Client: My target is a MarR family transcriptional regulator from Vibrio, possibly just one domain of it, and my binder is a nanobody.

Target sequence: MKQSRLRDNHKPIYAILWLLERSGGPDKPVPSSTLANLIERSVMTYELNRKNYNRTCRTLVEHGMLARIRDSHNGRVFFNLTDKSREIAEQCFLDVFNMPLEAFLRGE

Starting nanobody: EVQLVESGGGLVQPGGSLRLSCTASGMISAIFTMGWYRQAPGNQRELAATITILGATYYADSVKGRFTISRDKNTVYLQMNSLKPEDTAVYYCHLIDIRFGAGGIHYWGQGTQVTVSS

Predicted starting complex, target first:
Amino acid sequence: MKQSRLRDNHKPIYAILWLLERSGGPDKPVPSSTLANLIERSVMTYELNRKNYNRTCRTLVEHGMLARIRDSHNGRVFFNLTDKSREIAEQCFLDVFNMPLEAFLRGE
Amino acid sequence: EVQLVESGGGLVQPGGSLRLSCTASGMISAIFTMGWYRQAPGNQRELAATITILGATYYADSVKGRFTISRDKNTVYLQMNSLKPEDTAVYYCHLIDIRFGAGGIHYWGQGTQVTVSS
Repeated sequence: MKQSRLRDNHKPIYAILWLLERSGGPDKPVPSSTLANLIERSVMTYELNRKNYNRTCRTLVEHGMLARIRDSHNGRVFFNLTDKSREIAEQCFLDVFNMPLEAFLRGE
Repeated sequence: EVQLVESGGGLVQPGGSLRLSCTASGMISAIFTMGWYRQAPGNQRELAATITILGATYYADSVKGRFTISRDKNTVYLQMNSLKPEDTAVYYCHLIDIRFGAGGIHYWGQGTQVTVSS
């Protein structure tokens, strides 16, 4: 139960981070607010629960599945994939969107 | 629903240039790809170029180096240089709007004719 919920809740996070990494190049941390907005507008049929989103991100960081970066100037939080989450990110994109990422990037 | 409005086609001599544009309007998600397909008489429709919301591009080998795709918000441009008679086709604007669980939703323009001849 706990493992299944974590996999389901994490898939949109990995899918969108992977898309952004493949689209804009590696080593570009994504603001947490940007990630949440993209999930809400592309994955959810109703408003994203930001408390649940924040809790999921914390759990993924604790398990080494997200890298968390905090901007020391303004306190904004950013995320990147880790090597662990990159290993499964392609399948997460497919599971979430029912479309291979390469086909989407190629416009196929 | 998304509408695609194309412009810029026409008749041009070999070696000439044309610039196509396509503007998307309507209910588009935050994540989409735009691009151009083309169809010559007697052939299947084929991909020419694509660009993602973040600017990553893909080109078919037959146009690489001669065509340049670019995007400004919901408008995509195809700069076509060094045109050859083989580039004669109807060019279709294409958009994939991506949503959870639904796969990509494909939208097509009505097409604009490009003719390359003497």

How does this design sit on the target?

Consultant: All structures and binding outcomes here come from computation, not measurement. Numbering runs sequentially along each chain, without an antibody scheme.

In CDR1, I31 lies against the target's I16, L19, S42 and F104, and T33 hydrogen-bonds to the backbone of F104. CDR2 covers target L20, S23, L105 and R106, while framework Y37 bonds to the backbone of target G107. In CDR3, I98 meets the target's F93, F97 and F104, and F100, G101 and G103 form backbone-to-backbone hydrogen bonds with target S42, V96 and F97, respectively. Each design is compared with the baseline, the best one so far.

Client: What does A30G do in CDR1?

Consultant: It is predicted to improve binding and becomes the baseline. A30 rests against target R41, whereas glycine only grazes R41 and L38. The binder's neighboring I31 gains contact with L38, so removing the methyl group may let the loop settle more comfortably.

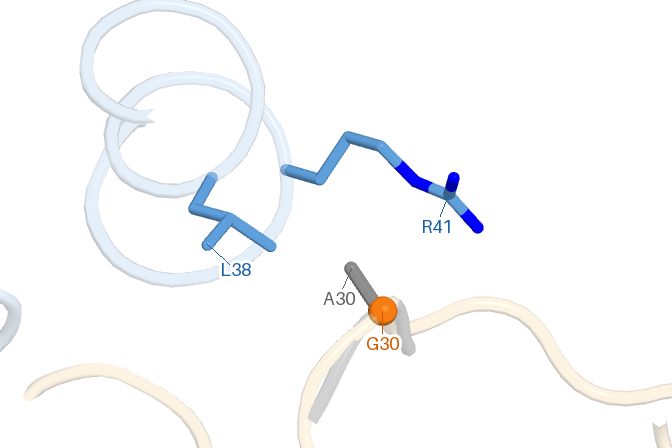
A30G beside target L38 and R41, with the old side chain gray, the new one orange and target residues blue. Here and below, any dashes link polar atoms that lie close in one sampled model; the description keeps to bonds found in a majority of the models.

Client: And F100L, in CDR3?

Consultant: Predicted affinity falls sharply. F100 lies against target R7, V43 and V96 while its backbone bonds to S42, but with leucine the binder cannot be placed reliably. Leucine is hydrophobic too, so the loss probably concerns the reach and flat face of the ring.

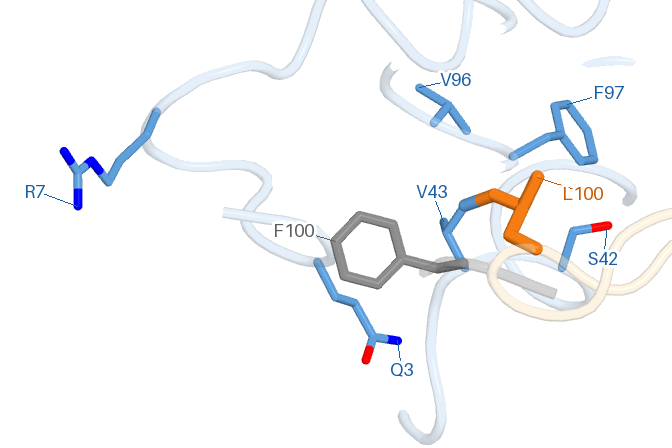
F100L with target R7, S42, V43 and V96.

Client: How about G103P in the same loop?

Consultant: That swap is computed to be unfavorable. The glycine's backbone hydrogen bond to target F97 disappears, and proline merely brushes N98. Proline has no amide hydrogen and restricts the backbone, either of which could explain the loss. A bond gained between binder T50 and the backbone of target L105 apparently doesn't compensate.

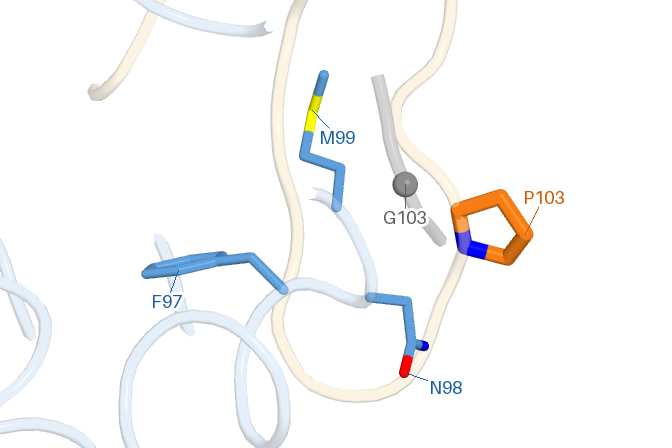
G103P near target F97, N98 and M99.

Client: What happens with L54E in CDR2?

Consultant: It is predicted to impair binding severely. L54 touches target L20 and S23, and the glutamate design has no dependable docking. A charge beside the target's leucine would plausibly lose water without finding a partner.

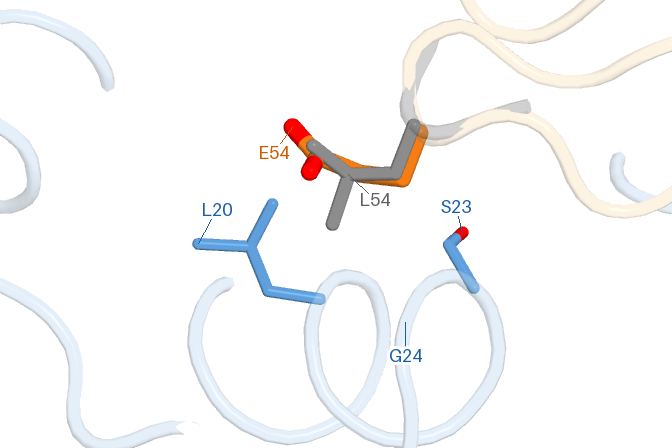
L54E laid onto the baseline's pose, near target L20, S23 and G24.

Client: What about G101I in CDR3?

Consultant: Predicted affinity falls a long way. G101 pairs its backbone with that of target V96, and with isoleucine the position of the whole binder becomes uncertain. A branched side chain may crowd that close approach or resist the turn glycine allows.

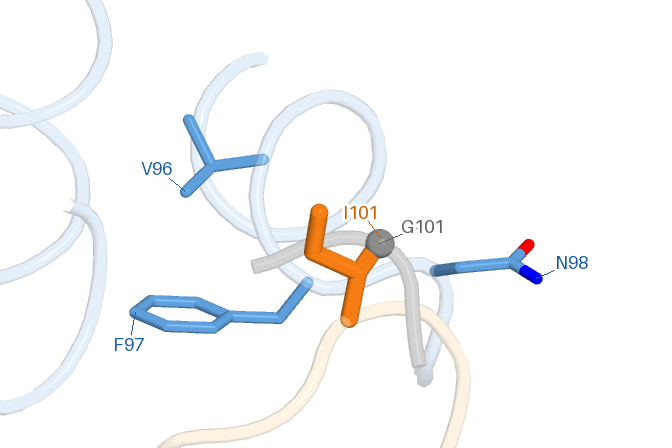
G101I superimposed on the baseline's pose, beside target V96, F97 and N98.

Client: Suppose T33N is paired with F100L?

Consultant: The pair is computed to be strongly unfavorable. N33 preserves threonine's contact and backbone bond with target F104. L100 still touches target V43 and V96 but loses R7 and the bond to S42. Binder T52 and I96 also lose target L105 and E108, respectively. F100L is the likelier cause, given its predicted effect alone.

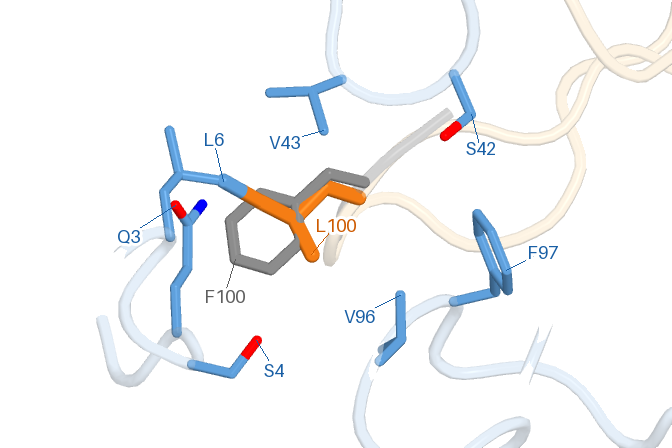
F100L in the double swap, with target L6, S42, V43 and V96.

Client: How does F32L fare in CDR1?

Consultant: A large loss of binding is predicted. F32 makes only glancing contact with target F104, while L32 meets L19 in a different overall pose. The ring may help shape CDR1, which would make it matter more than its direct contact suggests.

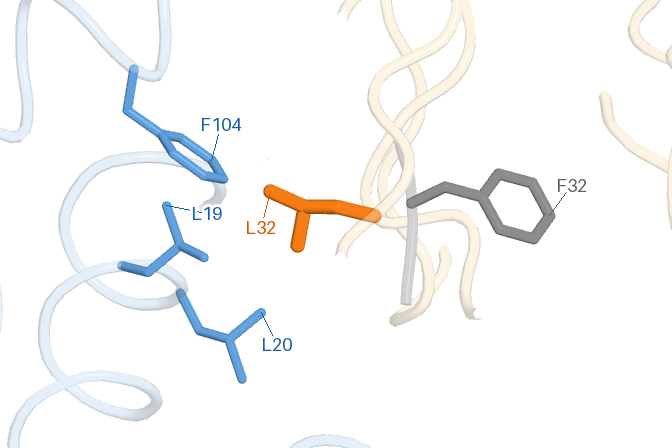
F32L near target L19, L20 and F104, with the baseline binder laid onto the new pose.

Client: Back at position 30, what does G30L give?

Consultant: Predicted affinity falls steeply. Glycine skims target L38 and R41, and leucine leaves the binder without a trustworthy placement. With glycine ahead of alanine and leucine far behind, this spot seems to offer little room.

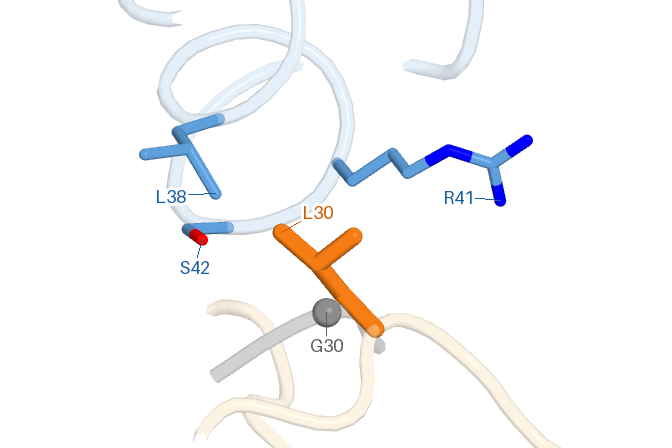
G30L beside target L38, R41 and S42.

Client: What about T33N, L54P and A102T together?

Consultant: The combination is predicted to improve binding, and all three swaps join A30G in the baseline. N33 retains the bond to the backbone of target F104, and P54 keeps leucine's contacts with target L20 and S23. T102, like alanine, scarcely reaches target F97, and binder I31 loses target L38. These contacts don't explain the gain. Proline might steady CDR2, but no single swap can take the credit.

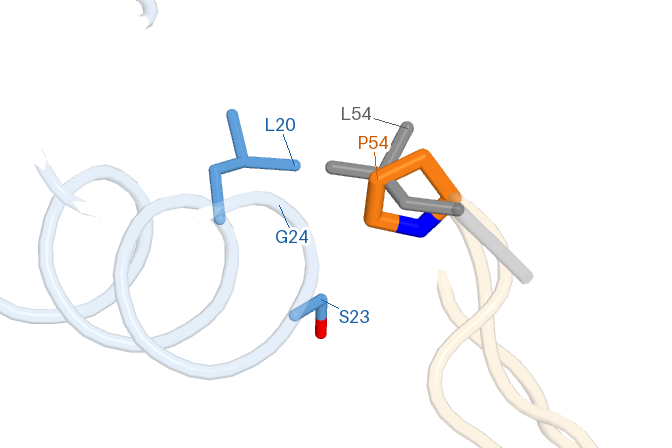
L54P with target L20, S23 and G24.

Client: And Y58R with I98G?

Consultant: Together they are computed to be highly unfavorable. Y58 lies against target R106, whereas R58 bonds to the backbone of target R22 instead. Glycine gives up I98's contacts with target F93, F97 and F104. Binder I31 also loses target I16, and T50 loses target R106 and G107. Uncovering the aromatic cluster looks costly, though either swap could contribute.

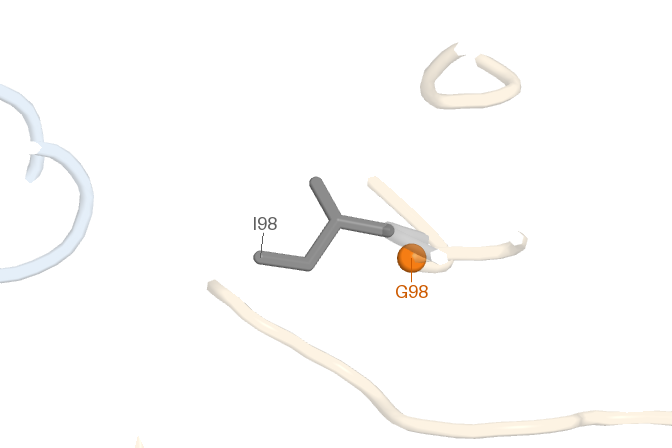
I98G, with the baseline binder laid onto the new pose and no target residue close enough to draw.

Client: What comes of N33M with P54T?

Consultant: Predicted affinity falls markedly, and no reliable complex emerges. Methionine cannot reproduce N33's polar link to the backbone of target F104, and threonine puts a hydroxyl where P54 meets target L20 and S23. The two effects cannot be separated.

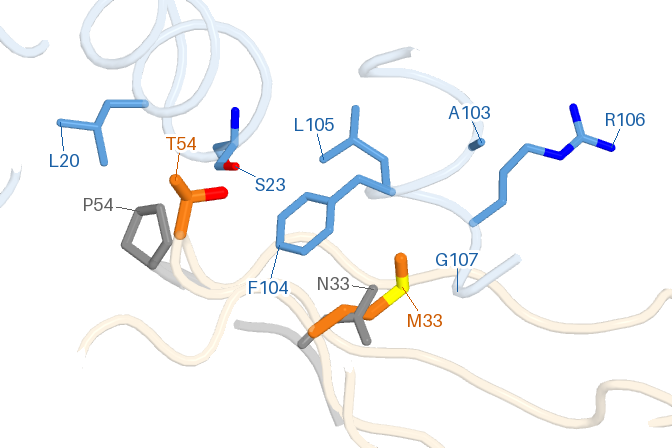
N33M and P54T laid onto the baseline's pose, near target L20, S23, F104 and L105.

Client: How about N33Y with H94S?

Consultant: This design is predicted to impair binding greatly. In the baseline, N33 bonds to target F104 and H94, at the base of CDR3, just grazes target G107. Afterward the docking is uncertain. Tyrosine may be too bulky, or serine may leave the loop less supported.

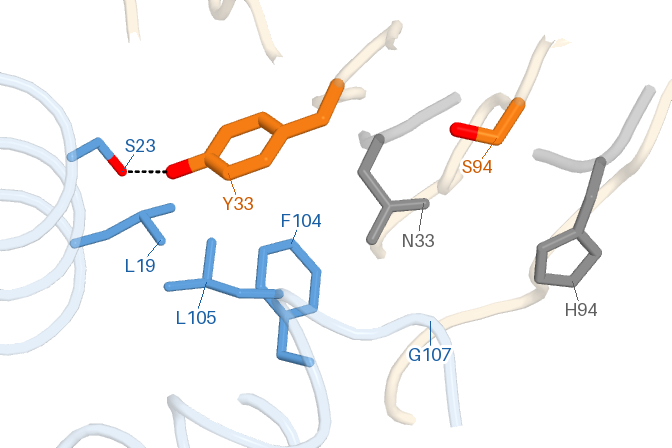
N33Y and H94S with target L19, F104, L105 and G107.

Client: What does G103L do?

Consultant: It is computed to be very unfavorable. In place of the glycine's backbone pairing with target F97, there is no settled binding mode. Leucine has the amide hydrogen that proline lacks, so glycine's small size or flexibility probably matters as well.

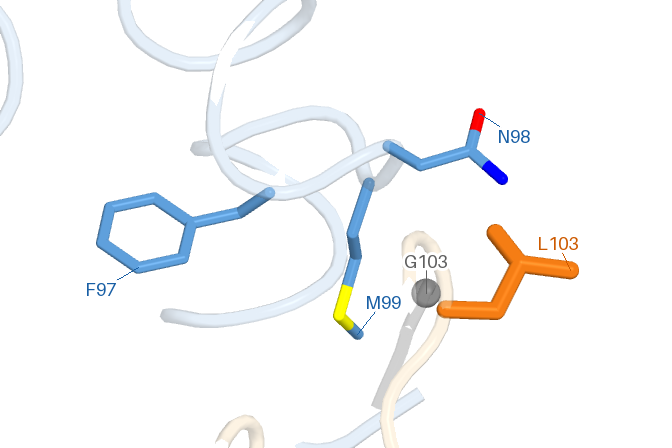
G103L superimposed on the baseline's pose, near target F97, N98 and M99.

Client: And N33R, I53Y and G103N at once?

Consultant: Predicted affinity falls heavily. R33 keeps the bond to target F104, adds one to the backbone of target A103 and touches G107. Y53 reaches target L38, where isoleucine only brushed S23. But N103 loses the bond to target F97, and the contacts of binder T50 and T52 rearrange around target F104 to G107. The loss fits the other swaps at binder position 103, without being attributable to that position alone.

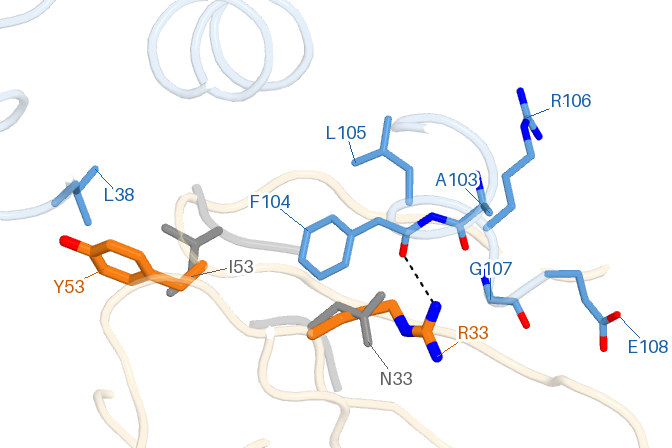
N33R and I53Y with target L38, A103, F104 and G107.

Client: What about F100Y?

Consultant: Predicted affinity is essentially unchanged, and the baseline keeps phenylalanine. Tyrosine holds the contacts with target V43 and V96 and the backbone bond to S42, and it also touches L6. Set beside the leucine result, this suggests that the aromatic ring is what counts.

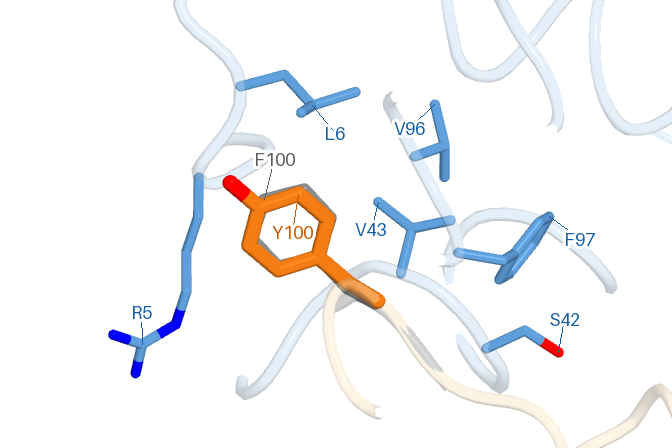
F100Y among target L6, S42, V43 and V96.

Client: How do T52F and H106R fare together?

Consultant: They are computed to be favorable, and both enter the baseline. T52 touches only target L105, while F52 spreads across L19, L20, S23, F104 and L105. Binder P54 lets go of target L20 and S23, and I53 picks up S23. In CDR3, the binder's new R106 bonds to the backbone of target E108, which histidine hardly reached. Covering more hydrophobic surface and adding a hydrogen bond could both help, but their shares are unknown.

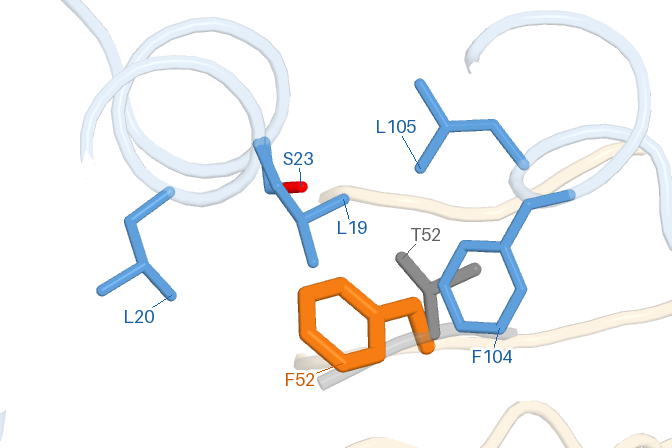
T52F against target L19, L20, S23, F104 and L105.

Client: What does Y58D do in CDR2?

Consultant: It is predicted to impair binding substantially. Y58 both rests against and hydrogen-bonds to the target's R106. Aspartate keeps some contact but loses the bond, despite its complementary charge, and may be too short to replace the ring. Binder F100 gains target P12, apparently without offsetting the loss.

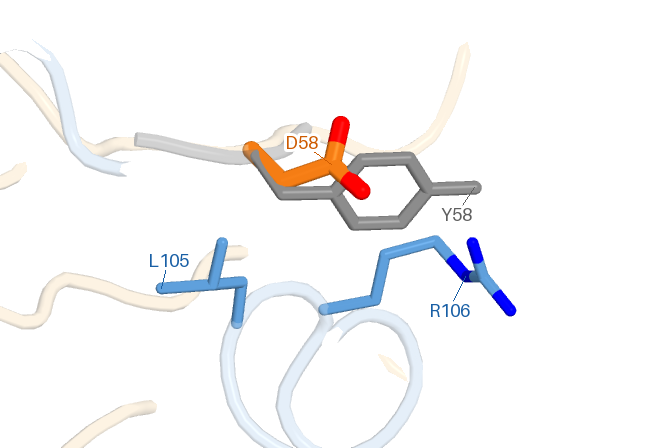
Y58D beside target L105 and R106.

Client: And I31H in CDR1?

Consultant: Predicted affinity falls drastically. I31 nestles among target I16, L19, S42 and F104, and with histidine no convincing pose is found. A polar ring probably fits this mostly hydrophobic pocket poorly.

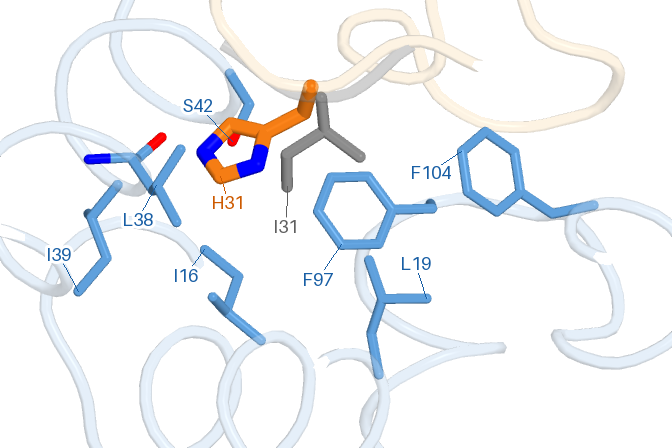
I31H laid onto the baseline's pose, among target I16, L19, S42 and F104.

Client: Which design comes out best overall?

Consultant: The one carrying A30G, T33N, T52F, L54P, A102T and H106R. Its modelled interface is confident, and its predicted binding is far better than the starting design's.

Final nanobody: EVQLVESGGGLVQPGGSLRLSCTASGMISGIFNMGWYRQAPGNQRELAATIFIPGATYYADSVKGRFTISRDKNTVYLQMNSLKPEDTAVYYCHLIDIRFGTGGIRYWGQGTQVTVSS

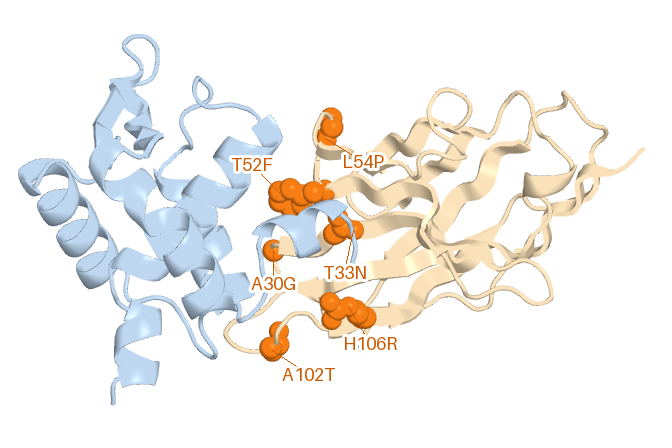
The final complex, with the target pale blue, the binder pale orange and side chains that differ from the start as orange spheres.

Client: So what does this target want from a binder?

Consultant: The predictions favor hydrophobic cover around the target's F104, supplied by binder I31, I98 and F52, though the last two are judged only in combined swaps. They favor an aromatic ring at binder position 100, against target V43 and V96, and tyrosine at 58, against the target's R106. Glycine suits binder positions 101 and 103, where the two backbones pair, and also position 30. Threonine or asparagine at 33, framework Y37 and the binder's R106 supply hydrogen bonds to the target's backbone.

The predictions argue against bulk at those glycines, leucine in place of binder F32 or F100, histidine at 31, and acidic side chains at 54 or 58. Long or bulky residues at 33 also fare poorly, although always alongside other swaps.